# Substitutions in a minibinder for a CIA30 domain protein

The target is the NADH:ubiquinone oxidoreductase intermediate-associated protein 30 (CIA30) domain-containing protein from Bacteria candidate phyla.

Target sequence: MILIGLICATTVLWQEEFDKGVGDFSQLHEYEVKIENRDGKLILTANPRFEGFASAWMAIDDKIEFTRDDILRLRIRVKDNKVRLRYFYLAEEGRVYYAEEEFISRSENWQVVTIPFICAKPFYSSNFPWALTPGKKTPFFLFIENALPGSFEVEIDRIEILRLKGE

Starting binder sequence: MSFKEITEKIIAMFMFFIILRAIEMVEEDGDEESAEKIKELKDEFKKLLDSEEFDFEKGVEIFDEVKEVLEESYERKLKKKKKKNN

Backbone model:
């Protein structure tokens, strides 16, 4: 199948380029991930015994309401292990959306990973009723987790949230 | 709710997902004792998540207990593997 691409205008709603630091990334509660800046890149390293225990996370302030036309884009290199990426955002209709188990496989090369917000599922909260309180703003949250036990090494050069301009 | 309170609840929600996955891990290994321990901790954690005055530090303590049970279960798994190979 041959895909013919359309040129679409995009607006950068938010970005982190890691020019001088690690942005707002923190380890998930004292767990075993080292977070550092090297040469303008976010570097995550760990050697967890179990999947999910080398997590780093960040949040964007709650001033942006995202739409289903928005896109999460990362320039990322997964040198060891595998990334499980999870994110939450509040859409303009006041509904929280999340994506769980978005995976980024190991590669020797930099990857540009593009994840449309429309791929996220509405967050159903029978387990977490407080997380979907109607009318509350929820910041955008991004989690970078190890999907496998063992050595984990990830580099991120840029994270962007983009909006497709429609006519 | 403040940005800090929202952040702590979102973090706790991800901790709860990890606890659920931990139950699956020990069940896959056939370690029913560990599975029952983690299920009790899961229920305790859920009560904290549902409370009006969420105690994040207590949530972290429960999460650390889950990690300890997982580590103990893993060590028993290694001992079983050594016996089979001998």

All structures and binding effects here are computed estimates, which experiments would still have to confirm.

## Helices 1 and 3 on the target's aromatic residues

The first variant puts F63L and K67M into helix 3 of the starting binder, the initial template. Both original residues rest against the target's Tyr31 and Phe53. The predicted effect is strongly negative. No reliable binding pose emerges, so new contacts cannot be read. Losing the ring at position 63 may matter, but neither substitution is tested alone.

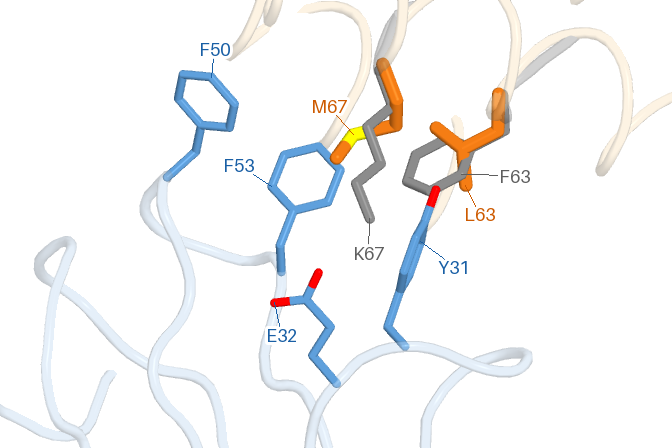
F63L and K67M overlaid on the template's pose near target Tyr31, Phe50 and Phe53, with old side chains gray, new ones orange and target residues blue. These views use one predicted model apiece and draw its polar contacts as dashes; a bond that most other predictions lack is treated as absent in the text.

In helix 1, I11L replaces a residue lying on target Trp57, and M13Y one that touches target Phe88, Phe123 and Phe128. Again the predicted effect is strongly negative, and the binder's placement is uncertain. Altered branching or a rigid ring could each fit poorly among these aromatics.

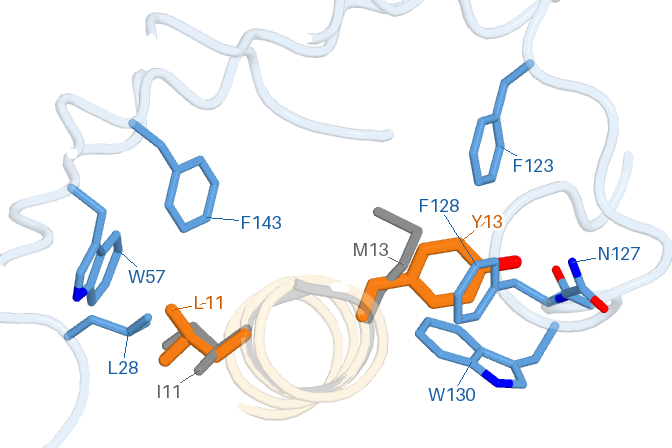
I11L and M13Y overlaid on the template's pose near target Trp57, Phe123 and Phe128.

K67R and E75D alter the lysine beside target Tyr31 and Phe53 and a glutamate with no consistent partner. The pair has a negative predicted effect. Arg67 forms a salt bridge with target Glu32 and Asp75 another with target Arg49, but residue 67 leaves Tyr31 and the binder shifts. The new charge pairs apparently do not compensate for the rearrangement.

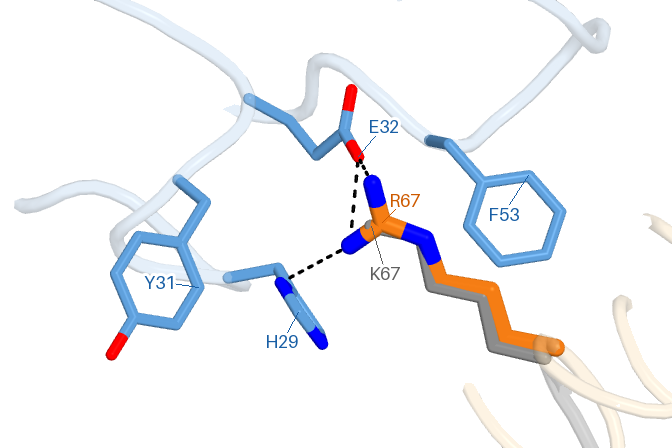
K67R with target Tyr31, Glu32 and Phe53.

F14N removes a helix 1 ring that sits against target Arg86, Phe88 and Phe143. The predicted effect is strongly positive, and this variant becomes the template. Asn14 still touches both phenylalanines and hydrogen-bonds to target Arg86 and Glu145. The pose shifts, bringing binder Phe3, Ile6 and Ile11 onto target Phe141, Leu90 and Phe143, respectively. A small amide that both donates and accepts hydrogen bonds probably suits this charged spot within an aromatic surface.

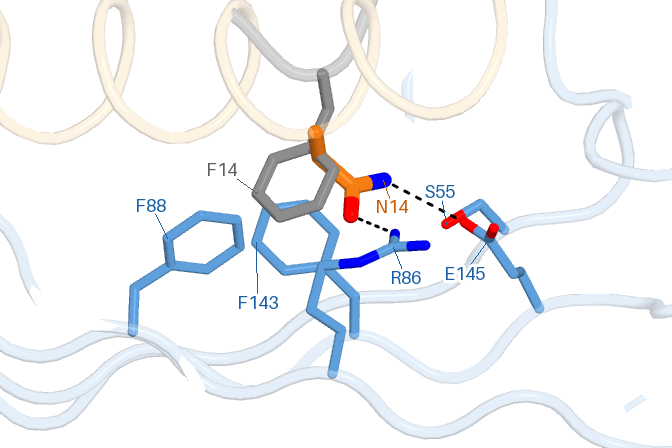
F14N among target Arg86, Phe88, Phe143 and Glu145.

## Around the target's Arg49, Glu51 and central strands

E71Y and E75Y replace two acids in helix 3. Binder Glu71 pairs with target Arg49 and leans on Phe50, while Glu75 only grazes Arg49. Here the predicted effect is negative. Tyr71 retains the Phe50 contact without the salt bridge, and Tyr75 finds no lasting partner. The lost charge pair is a likely cost, despite new contacts from the binder's N-terminal end to target Trp130.

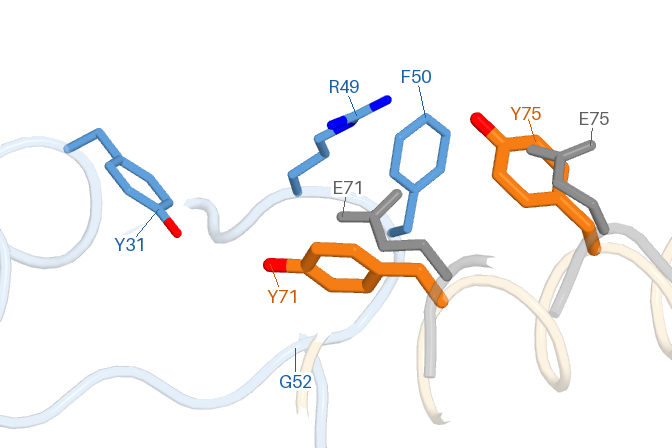
E71Y and E75Y near target Arg49 and Phe50.

K9M changes a lysine that brushes target Tyr124, and N14Y the asparagine bonded to target Arg86 and Glu145. Together they give a negative predicted effect. Met9 reaches target Trp130. Tyr14 makes broad contacts and hydrogen-bonds to target Ser55 and Glu145, but no longer to Arg86. Binder Glu71 also loses its salt bridge, so the larger ring may unsettle the fit, though Met9 could contribute.

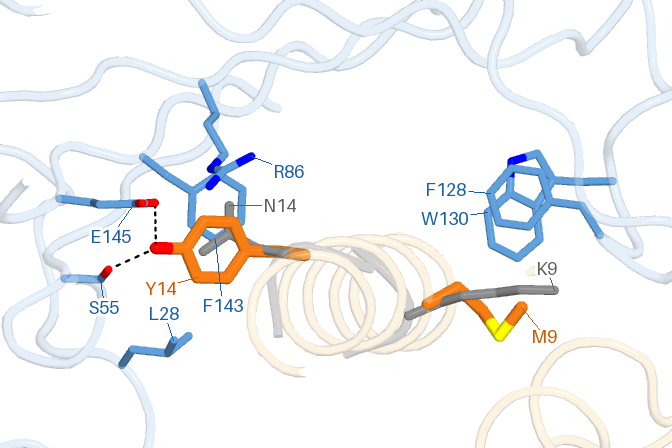
N14Y and K9M with target Ser55, Arg86, Trp130 and Glu145.

F3V and M13N shorten two helix 1 side chains. Binder Phe3 contacts target Asp61 and Phe141, and Met13 lies among target Phe88, Val96, Phe123 and Tyr124. The predicted effect is large and negative. Val3 hardly reaches Asp61, Asn13 touches only target Phe123 and Phe128, and binder Ile6, Ile10 and Ile11 each lose a contact. Both positions probably need nonpolar bulk, although their shares cannot be separated.

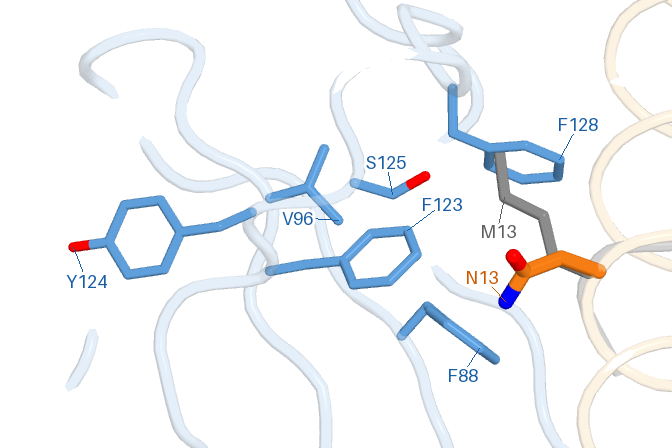
M13N with target Phe88, Val96, Phe123 and Phe128.

R21K and E71I affect two salt bridges, from binder Arg21 to target Glu51 and from binder Glu71 to target Arg49. The predicted effect comes out negative. Lys21 lies on target Phe53 and, like the arginine, stays near the positive charge of target Arg84. Ile71 keeps only target Phe50. Both bridges are gone, a plausible cause.

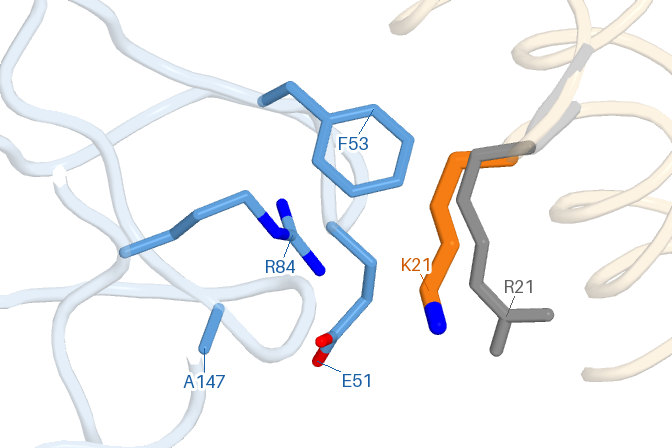
R21K near target Glu51, Phe53 and Arg84.

E71T alone replaces the glutamate that engages target Arg49 and Phe50. Its predicted effect is strongly negative. Thr71 holds neither partner, and binder Arg21 also loses target Glu51. Short and uncharged, threonine seems to release this whole loop of the target, whereas the longer replacements at least stay on Phe50.

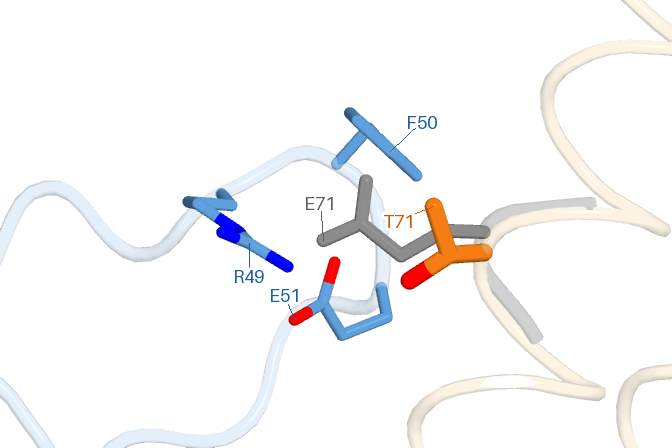
E71T beside target Arg49, Phe50 and Glu51.

F16W enlarges a ring resting on target Phe123, while E71R reverses the charge facing target Arg49. For this pair the predicted effect is negative. Trp16 adds target Tyr124, and Arg71 keeps Phe50 but cannot pair with Arg49. Binder Arg21 trades target Glu51 for Glu145. The missing acid at position 71 is again a likely cause, leaving the tryptophan's own effect unknown.

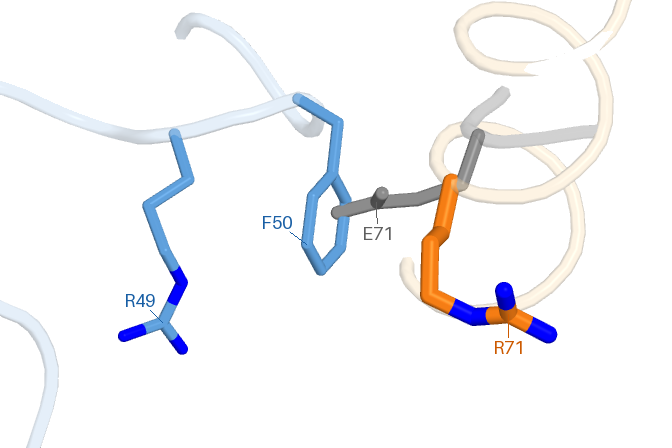
E71R with target Arg49 and Phe50.

## The middle of helix 1

I10H changes a residue surrounded by target Phe88, Val96, Phe141 and Phe143. It comes with F17I, where the original ring meets target Arg86, Phe88, Tyr98 and Phe123. The predicted effect is sharply negative, with no dependable pose. A polar histidine may be unwelcome in so hydrophobic a site, and isoleucine may cover too little of the ring's footprint.

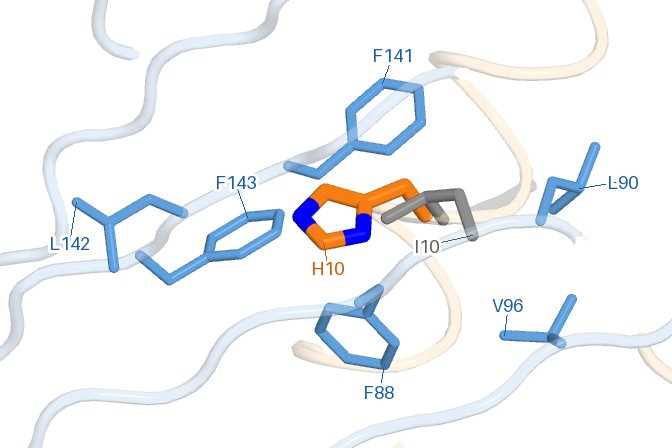
I10H overlaid on the template's pose among target Phe88, Val96, Phe141 and Phe143.

N14I swaps the amide bonded to target Arg86 and Glu145 for a hydrocarbon of similar size. The predicted effect is strongly negative. The binder adopts a different pose, with Ile14 against target Phe88, Tyr98 and Phe123. This suggests that asparagine's advantage over phenylalanine comes from hydrogen bonding and not simply from being smaller.

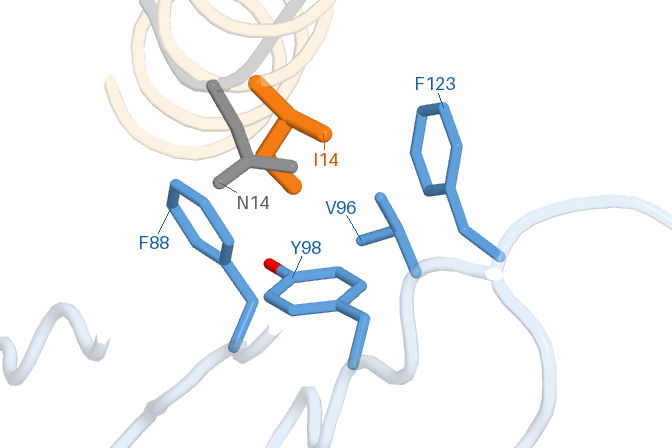
N14I with the template laid onto the variant's pose, near target Phe88, Tyr98 and Phe123.

## Flanking contacts on helices 3 and 1

L70Y replaces a leucine that spans target Phe50 and Phe53. A negative predicted effect follows. Tyr70 touches only Phe50, and binder Tyr74 loses its own contact with that ring. The compact leucine probably fits better between the two phenylalanines.

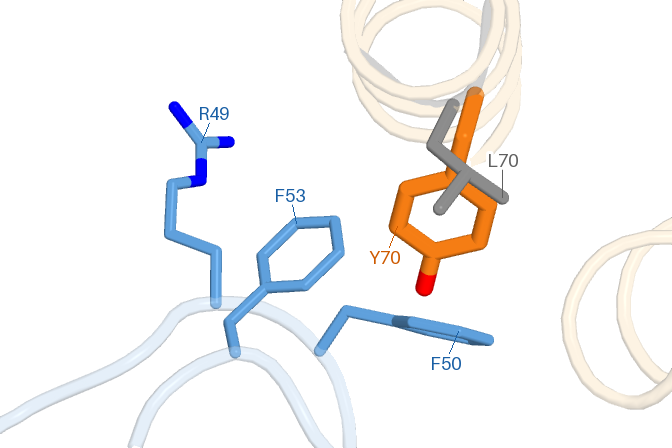
L70Y with target Phe50 and Phe53.

I6S removes a side chain lying on target Leu90 and Phe141, and K9R changes the lysine at the fringe of target Tyr124. Their predicted effect is negative. Ser6 meets target Lys137 instead, Arg9 reaches target Trp130, and binder Phe3, Ile10 and Ile11 each lose a contact. Serine likely provides too little nonpolar surface to seat this end of the helix, though Arg9 may play a part.

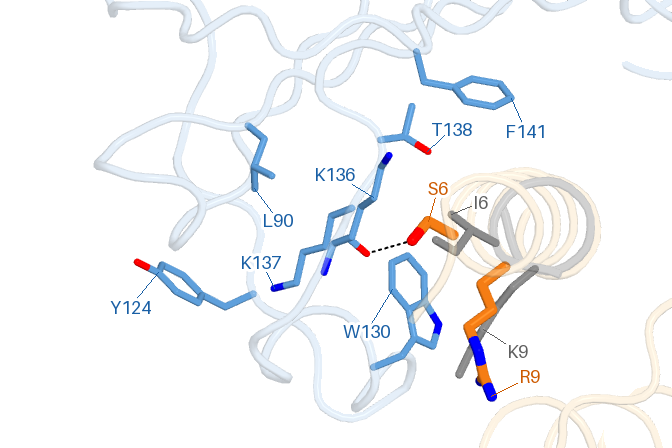
I6S and K9R near target Leu90, Trp130, Lys137 and Phe141.

K39Q changes a helix 2 residue with no regular target contact, and K67Y a lysine that in this template touches only target Phe53. The predicted effect is positive, and both substitutions enter the template. Gln39 stays out of the interface, while Tyr67 contacts target Tyr31, Phe50 and Phe53. Elsewhere, binder Asp50 gains a hydrogen bond to target Ser125. A ring joining this aromatic cluster is the likelier explanation, but it is not tested without K39Q.

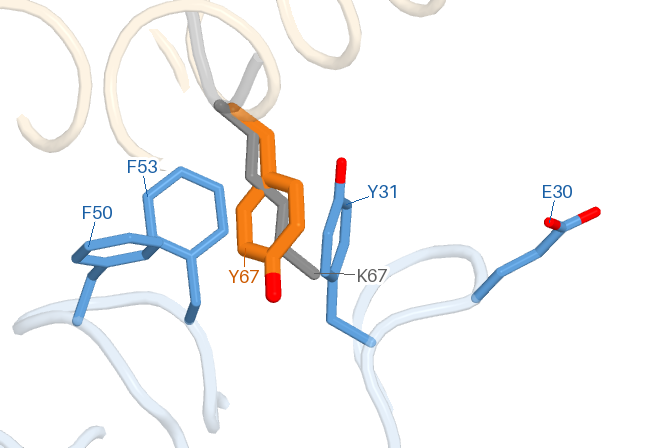
K67Y among target Tyr31, Phe50 and Phe53.

## The complete interface

The best design carries F14N, K39Q and K67Y. Its predicted binding is far better than that of the starting binder, and its interface is modelled with confidence.

Final binder sequence: MSFKEITEKIIAMNMFFIILRAIEMVEEDGDEESAEKIQELKDEFKKLLDSEEFDFEKGVEIFDEVYEVLEESYERKLKKKKKKNN

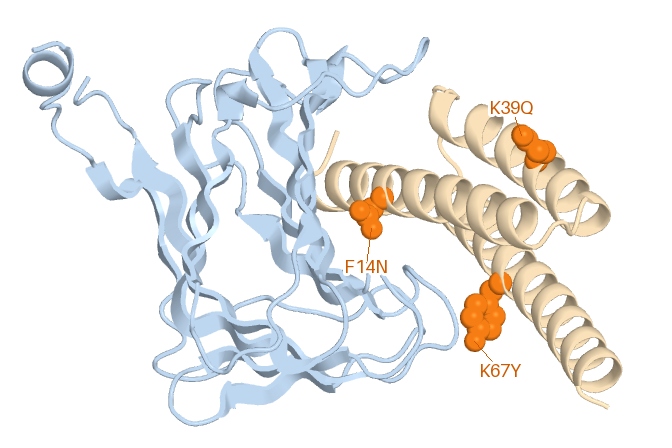
The final complex, with the target pale blue, the binder pale orange and the side chains that differ from the start as orange spheres.

Along binder helix 1, the predictions favor nonpolar side chains at Phe3, Ile6, Ile10, Ile11, Met13 and Phe17, covering the target surface around Trp57, Phe88, Phe123, Phe141 and Phe143. That evidence comes from paired substitutions, so it supports the group more firmly than any one member. The clear exception is position 14, where asparagine bonds to target Arg86 and Glu145 and does better than phenylalanine or isoleucine.

On helix 3, the predictions favor Phe63, Tyr67 and the compact Leu70 against the target's Tyr31, Phe50 and Phe53 cluster. They also favor Glu71 opposite target Arg49, since every variant lacking that acid fares worse, and, more tentatively, binder Arg21 opposite target Glu51.

The changes to avoid are small or polar residues in the hydrophobic stripe of helix 1, a hydrocarbon at position 14, tyrosine at position 70 and a neutral or positive residue at position 71. Extra peripheral contacts, such as those to target Trp130, do not offset such losses in these predictions.